The target is a peptidase S59 domain-containing protein from Heterosigma akashiwo, possibly just one domain of it: MAAMGAAALAALPAFAVARRGVGAVRWEGGVDVRGLDLDALVAIEDRAVAVYEGVAEEEKPPRGRGLNRPALVTLEGVTPPVGVDGAKFAAKVERRTRKMGAEFVGYDVERGVWRFRTQHF

The starting design is a 78-residue minibinder: PPPAYLATVEIEDGRPVLVIRSLDPERPLDIIFGAAVSDEDIAAARELAERLGLSLRVRRDARGRPVFDVAPRDALRR

Structure prediction before any mutation:
């Protein structure tokens, strides 16, 4: 559409699943959701995300297929406990991200928003 | 029966996204589909809406930005 500027055409995550006030998982590119029970496959909880939880590894789609593909996870409400230094807590969040085998994207300690990328579930 | 989903267009990082919000307390997840400006992306949004039992109309505002009008399929009839 020639009337639309290039910036307005910039790619967005094609598909995401979110739980209001808790977090979101965003996959790059479209995901075929036909026949998927997303409420059963995706769990978004306080400070945790699971996809294919309880599914045997050989029963999951291969990497790059289904929901088992690179995704950006956003978790909200991730705030330091009372009395814990914000910078120290932020360092713990980043270390935990690496310990999980995920790519740290960012952590806004004041808003309590933690973002990381995973290559698969 | 009341609709199980409500679809709205929201602005995320300055870009429109289609948000299909669950109204069913036993289905707590919202589905967010990136509202792209290409005809292929609009067609993909329509296919997603179809799978969810929603009727999706796409029109453009005065600045050429897509606007999505969404309702349960039976309510739109068009």
């Amino acid at each position: 559409m020639a009337a639309m500027g290039a910036a307005a055409l910039a790619a967005l995550p094609a598909f995401a699943v979110a739980r209001r006030g808790v977090g979101a998982v965003r996959w790059e590119g479209g995901v075929d959701v036909r026949g998927l029970d997303l409420d059963a496959l995706v769990a978004i909880e306080d400070r945790a995300v699971a996809v294919y939880e309880g599914v045997a590894e050989e029963e999951k789609p291969p990497r790059g297929r289904g929901l088992n593909r690179p995704a950006l996870v956003t978790l909200e409400g991730v705030t330091p406990p009372v009395g814990v230094d914000g910078a120290k807590f932020a360092a713990k969040v980043e270390r935990r991200t690496r310990k999980m085998g995920a790519e740290f994207v960012g952590y806004d300690v004041e808003r309590g928003v933690w973002r990381f990328r995973t290559q698969h579930f | 029966p009341p609709p199980a989903y409500l679809a709205t267009v929201e602005i995320e990082d300055g870009r429109p996204v289609l948000v299909i919000r669950s109204l069913d307390p036993e289905r707590p997840l919202d589905i967010i589909f990136g509202a792209a400006v290409s005809d292929e992306d609009i067609a993909a949004a329509r296919e997603l809406a179809e799978r969810l039992g929603l009727s999706l109309r796409v029109r453009r505002d005065a600045r050429g930005r897509p606007v999505f009008d969404v309702a349960p399929r039976d309510a739109l009839r068009r």

The site centers on a target strand running from F15 to R19, with neighboring loops and a short helix carrying L38 and D39. The binder lays its third strand alongside, its D30 and I32 making backbone hydrogen bonds to target A18 and A16. Binder L29 and I31 add hydrophobic packing, with salt bridges nearby.

All structures and binding effects here are model predictions, not experimental findings. Each mutant is made from the baseline, the best design so far, and mutated positions always belong to the binder.

## Mutant 1: positions 29 and 51

With L to V at position 29 and R to S at position 51, predicted binding is weaker than for the starting design. The model cannot place this mutant reliably. Binder L29 sits against target V17, V42 and I44, while R51 only grazes V33 and R34. A shorter valine may fall short of that hydrophobic patch, though either mutation could be responsible.

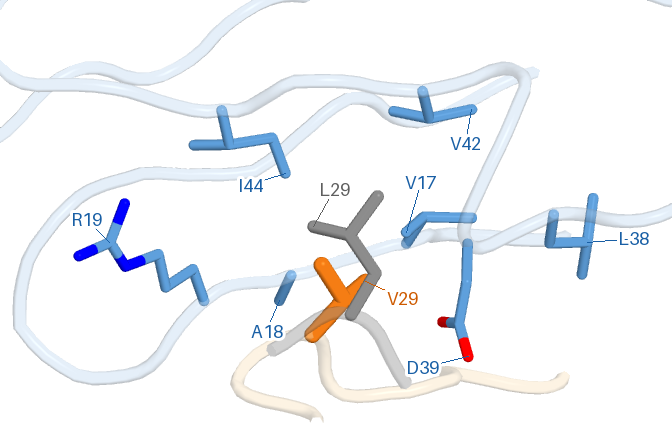
L to V at position 29 near target V17, V42 and I44, with the old side chain gray, the new one orange and target residues blue. These views use one predicted model apiece and draw its polar contacts as dashes; only those that persist from model to model count as bonds in the text.

## Mutant 2: positions 21 and 34

When R to Q at position 21 and G to M at position 34 are introduced, predicted binding holds steady. Glutamine keeps the contact with target R20 without arginine's like charge. Methionine retains the backbone bond to target A14 and adds packing against P13 and A14. The pose moves, but these apparent gains bring no net benefit, so the baseline stays.

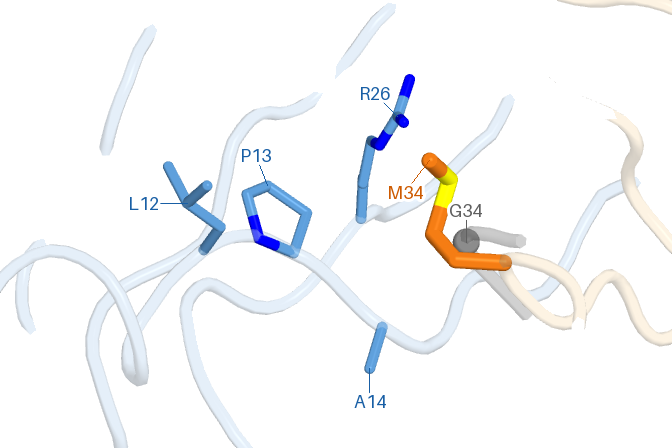
G to M at position 34, beside target L12, P13 and A14.

## Mutant 3: position 27

With R to Q at position 27, the binder's modelled hold on the target loosens. The original loop arginine rests on target D39 and forms a salt bridge with it. Neutral glutamine cannot make that bridge, which probably explains why no dependable pose emerges.

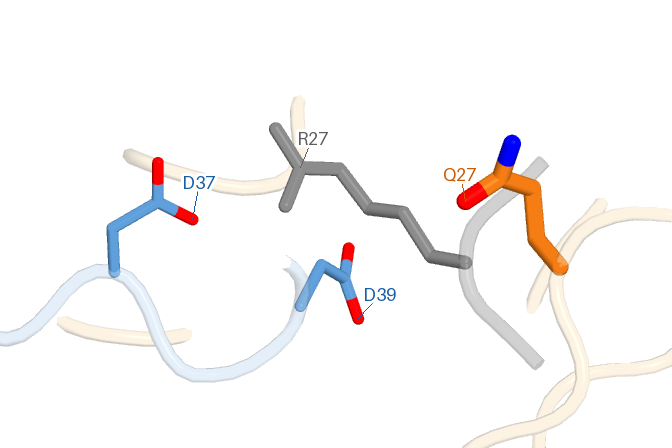
R to Q at position 27, near target D37 and D39.

## Mutant 4: positions 12 and 39

Here's the takeaway for E to Q at position 12 and D to N at position 39: predicted binding is about the same. Binder E12 gives up its salt bridge to target R26, and binder position 39 has no lasting contact before or after. The pose shifts, and the bridge looks dispensable. Neither mutation is kept.

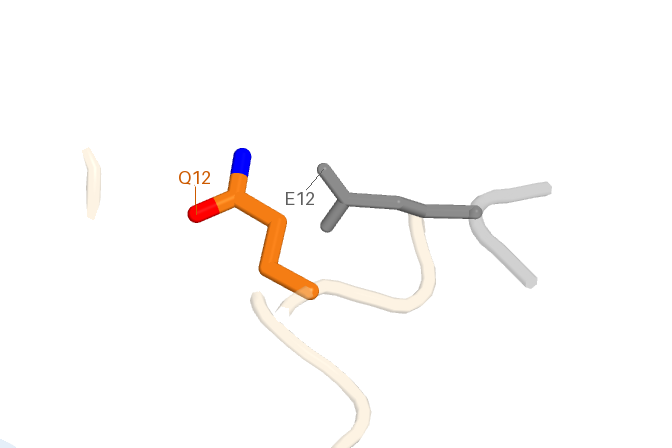
E to Q at position 12, with the old binder overlaid on the new pose.

## Mutant 5: position 37

With V to S at position 37, predicted binding is stronger, and this becomes the baseline. Neither side chain touches the target consistently. Instead the binder resettles, bringing A44 and E47 of its first helix against target R34, and L48 against V33. A small polar residue in the preceding loop may help that helix approach.

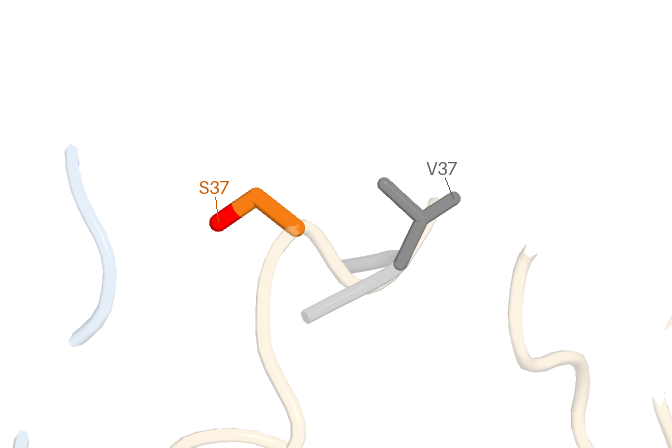
V to S at position 37, with the old binder overlaid on the new pose.

## Mutant 6: positions 32 and 48

When I to L at position 32 and L to K at position 48 are introduced, predicted binding declines sharply, leaving no trustworthy pose. Binder I32 pairs with target A16, and L48 covers V33. Leucine is generally less suited to strands than isoleucine, and lysine brings charge to a hydrophobic contact. Either could do the damage.

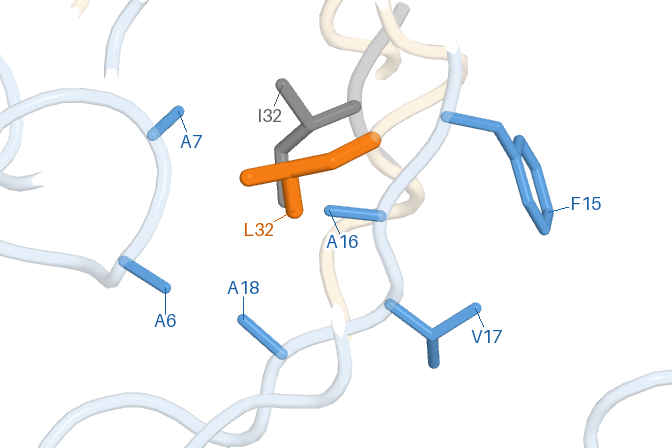
I to L at position 32, overlaid on the baseline pose near target F15, A16 and V17.

## Mutant 7: positions 47 and 63

With E to W at position 47 and R to E at position 63, the modelled hold loosens. Tryptophan lies against target R34 as glutamate did, and position 63 stays out of contact. In the shifted pose, binder E10 gains a salt bridge to target R20, but the helix loses A44's contact with target R34 and R51's hydrogen bond to the target's L36 backbone.

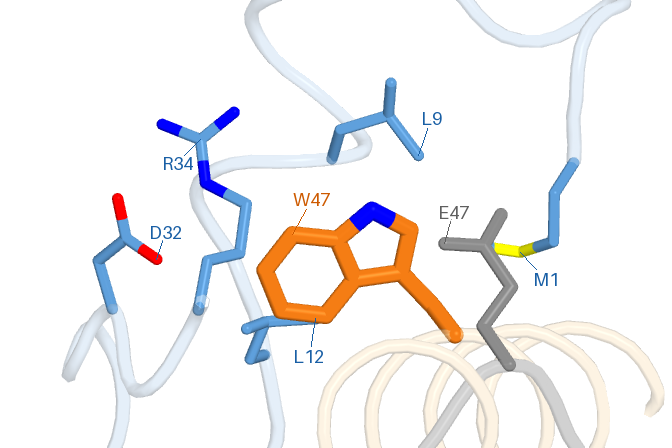
E to W at position 47, near target D32 and R34.

## Mutant 8: position 47

For E to W at position 47 alone, the takeaway is that predicted binding deteriorates. This time tryptophan finds no stable contact. Binder A44 and L48 lose their packing, and binder R51 ends up beside the like-charged target R34. The bulky ring seems enough to unseat the helix.

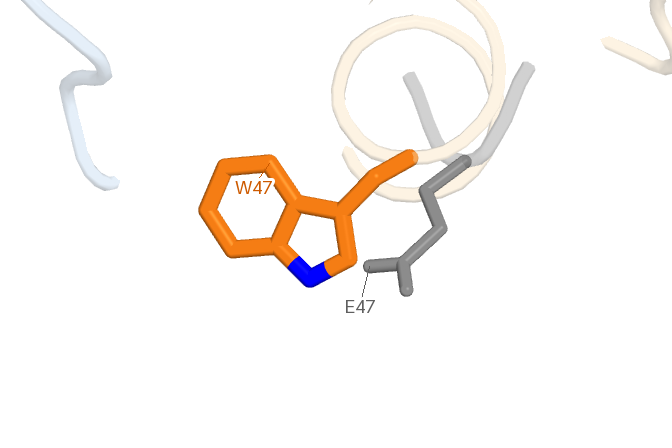
E to W at position 47, with the old binder overlaid on the new pose.

## Mutant 9: positions 10 and 27

With E to D at position 10 and R to A at position 27, predicted binding is far weaker, and the binder's placement becomes uncertain. Binder E10 has no regular partner in the baseline, whereas R27 bridges to target D39. Losing the arginine is the likelier cause, as in mutant 3.

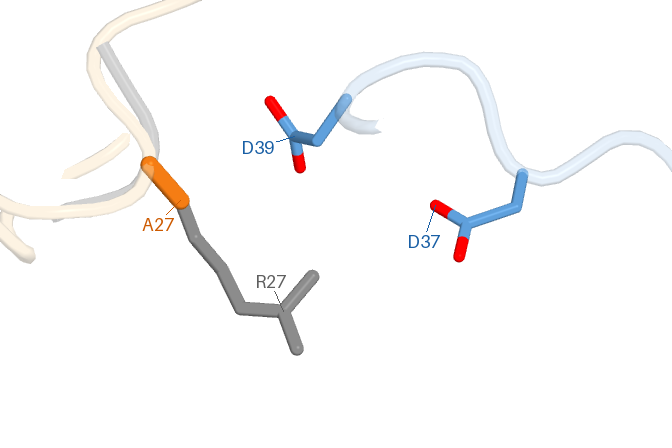
R to A at position 27, near target D37 and D39.

## Mutant 10: positions 30 and 45

When D to W at position 30 and A to Y at position 45 are introduced, predicted binding declines steeply. Binder D30 pairs with target A18, and A45 just brushes V33. Large rings could crowd either spot, but without a reliable pose that remains a guess.

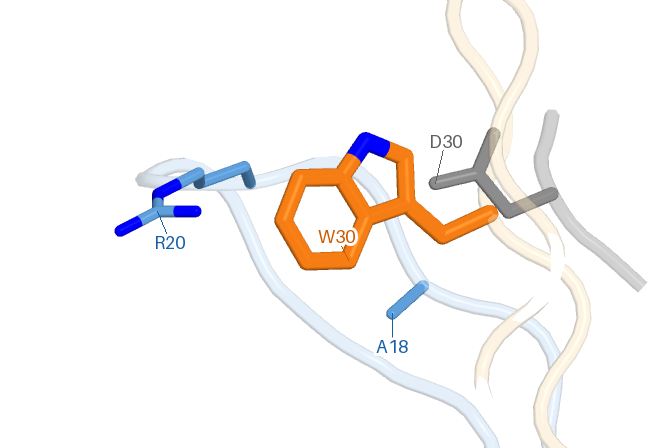
D to W at position 30, beside target A18 and R20.

## Mutant 11: positions 29 and 44

With L to T at position 29 and A to Y at position 44, the modelled hold loosens greatly and no clear pose remains. Threonine is shorter and more polar than the leucine that reaches target V17, V42 and I44. Tyrosine may also be too large where alanine meets target R34.

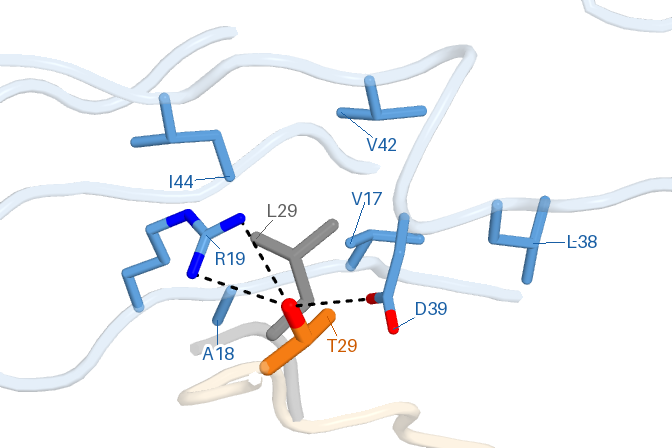
L to T at position 29, near target V17, V42 and I44.

## Mutant 12: positions 5 and 30

Here's the takeaway for Y to M at position 5 and D to G at position 30: predicted binding deteriorates badly. Binder Y5 only skims target D39, while D30 belongs to the strand pairing. Glycine can still make backbone bonds, but its flexibility may loosen that strand. The model offers no firm pose to check.

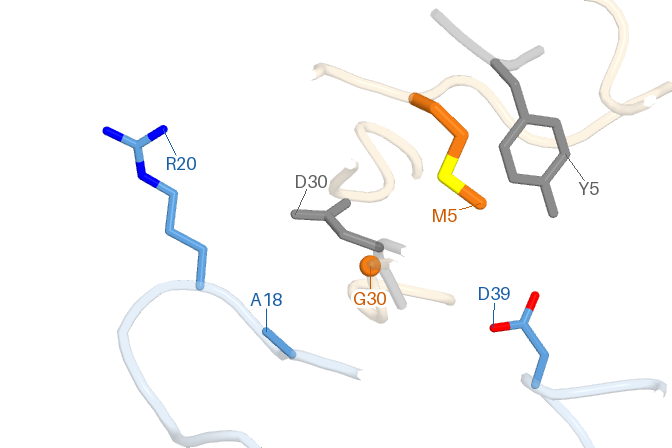
Y to M at position 5 and D to G at position 30, near target A18, R20 and D39.

## Mutant 13: positions 21 and 27

With R to I at position 21 and R to G at position 27, predicted binding is much weaker, with no convincing pose. Binder R21 leans on target R20, but its replacement was tolerated in mutant 2. Suspicion therefore falls mainly on the lost bridge from binder R27 to target D39.

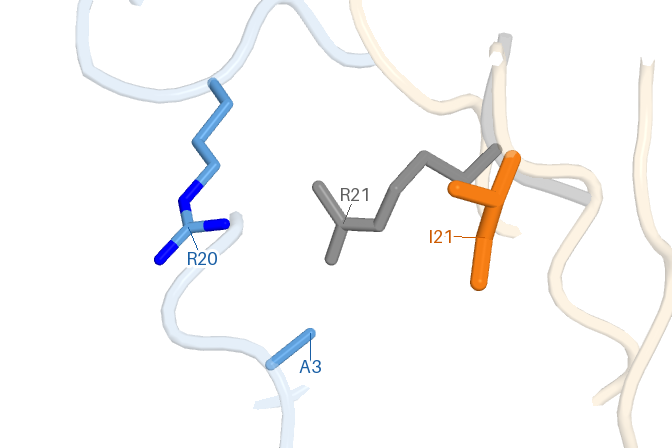
R to I at position 21, overlaid on the baseline pose near target A3 and R20.

## Mutant 14: positions 41 and 44

When D to E at position 41 and A to G at position 44 are introduced, predicted binding improves, and both join the baseline. Aspartate hardly reaches target G30 and V31. The longer glutamate hydrogen-bonds to both backbones and packs against them, F15 and G29. Glycine gives up most of alanine's contact with target R34, perhaps making room as the pose shifts. The credit belongs to the pair.

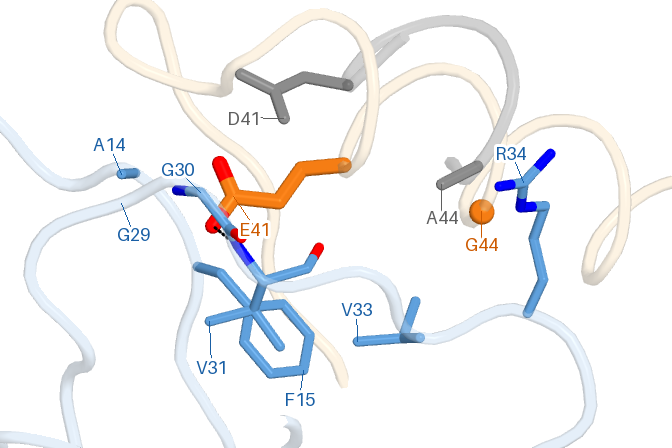
D to E at position 41 and A to G at position 44, near target F15, G30, V31 and R34.

## Mutant 15: positions 27 and 41

With R to F at position 27 and E to D at position 41, the modelled hold loosens. Phenylalanine loses arginine's contact with target D39 and its salt bridge, now to D37. Aspartate keeps the hydrogen bond to target V31 but loses the one to G30, along with the packing on F15. Both losses plausibly contribute.

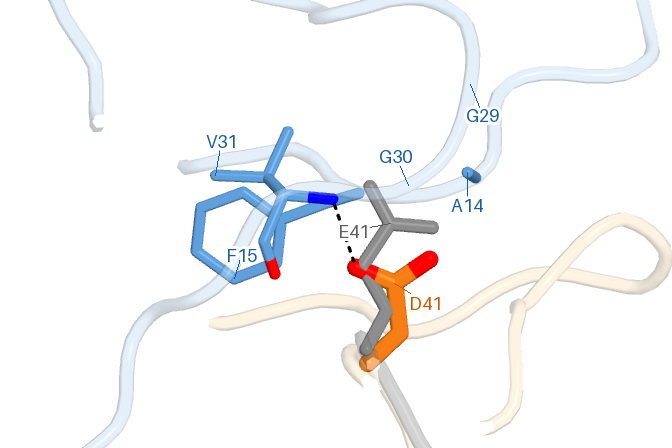
E to D at position 41, near target F15, G30 and V31.

## Mutant 16: positions 5 and 47

For Y to N at position 5 and E to Y at position 47, the takeaway is that predicted binding improves. Both are carried forward. Position 5 drops a hydrogen bond to target D39, and position 47 drops one to the G35 backbone. The new tyrosine lies against target R34, where a ring can complement arginine's flat, charged tip. Binder D30 also gains packing on target R20, and L48 returns to V33. Which mutation matters more is unresolved.

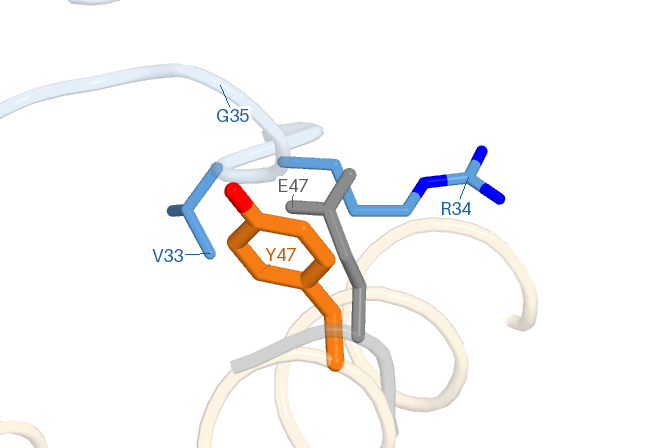
E to Y at position 47, near target V33, R34 and G35.

## Mutant 17: positions 30 and 47

With D to K at position 30 and Y to K at position 47, predicted binding is far weaker, and the model cannot settle on a pose. Binder D30 forms a salt bridge with target R20, and Y47 rests on target R34. Each lysine would face an arginine, so repulsion is a likely explanation.

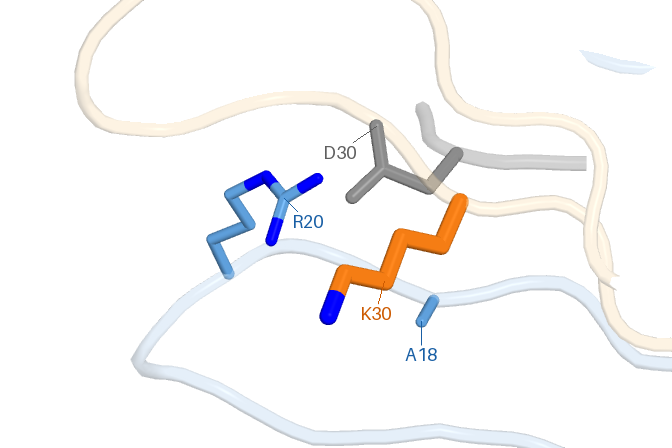
D to K at position 30, overlaid on the baseline pose near target A18 and R20.

## Mutant 18: position 47

When Y to W at position 47 is introduced, predicted binding declines sharply. Tryptophan leaves target R34 for L9, and the displaced binder loses packing on target L12, P13 and A16. Being aromatic is apparently not enough here, and ring size or tyrosine's hydroxyl may matter.

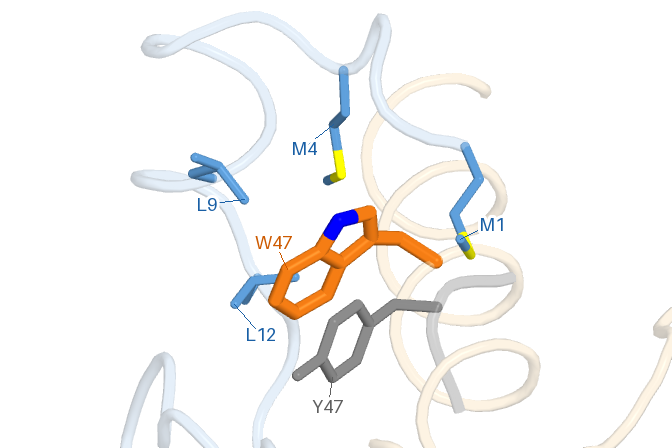
Y to W at position 47, near target M4, L9 and L12.

## Mutant 19: positions 5 and 76

With N to Y at position 5 and L to A at position 76, the modelled hold loosens. Tyrosine restores the hydrogen bond to target D39, while binder D30 loses packing on R20. Position 76 is out of contact either way. The contacts explain little, but the regained bond does not ensure a gain.

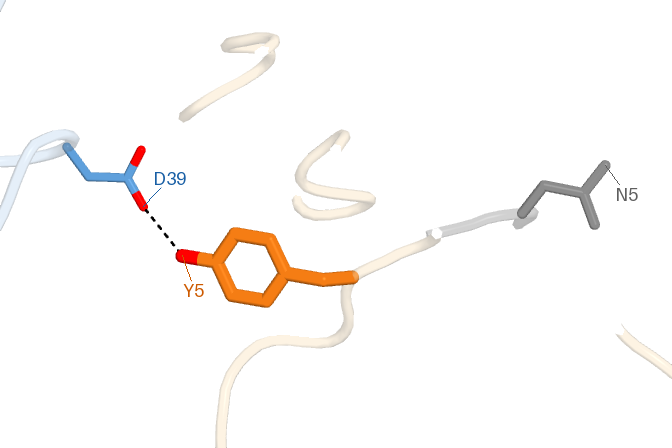
N to Y at position 5, near target D39.

## What this target wants

The best design is mutant 16, with binder N5, S37, E41, G44 and Y47. It is predicted to bind far better than the start, with a confidently modelled interface: PPPANLATVEIEDGRPVLVIRSLDPERPLDIIFGAASSDEEIAGARYLAERLGLSLRVRRDARGRPVFDVAPRDALRR

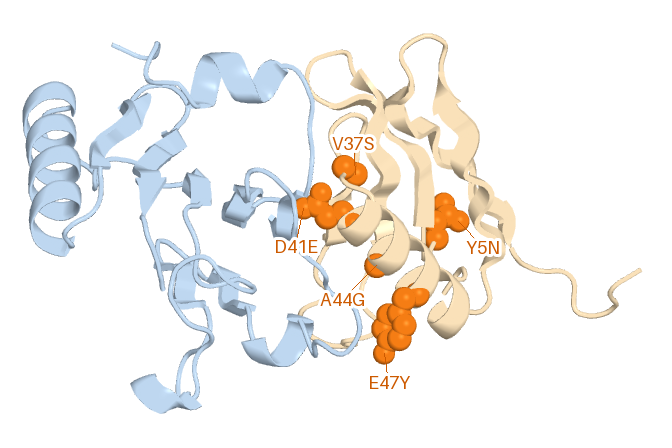
The final complex, with the target pale blue, the binder pale orange and side chains that differ from the start as orange spheres.

The predictions favor a binder strand paired with target A16 and A18, with aspartate at position 30 facing target R20 and isoleucine at 32. Leucine at 29 supplies hydrophobic reach to target V17. Arginine at 27 appears to suit the nearby acidic residues, ending up bridged to target E45.

Along the binder's first helix and the loop before it, they favor serine at 37, glutamate at 41 to reach the target's G30 and V31 backbone, a small residue at 44, tyrosine at 47 against target R34, and leucine at 48 against target V33.

They argue against removing the charge at 27, shortening 29, placing lysines opposite the target's arginines, or using tryptophan at 47. Most of these lessons come from paired mutations, so the firmest are the ones tested alone: serine at 37, arginine over glutamine at 27, and no tryptophan at 47.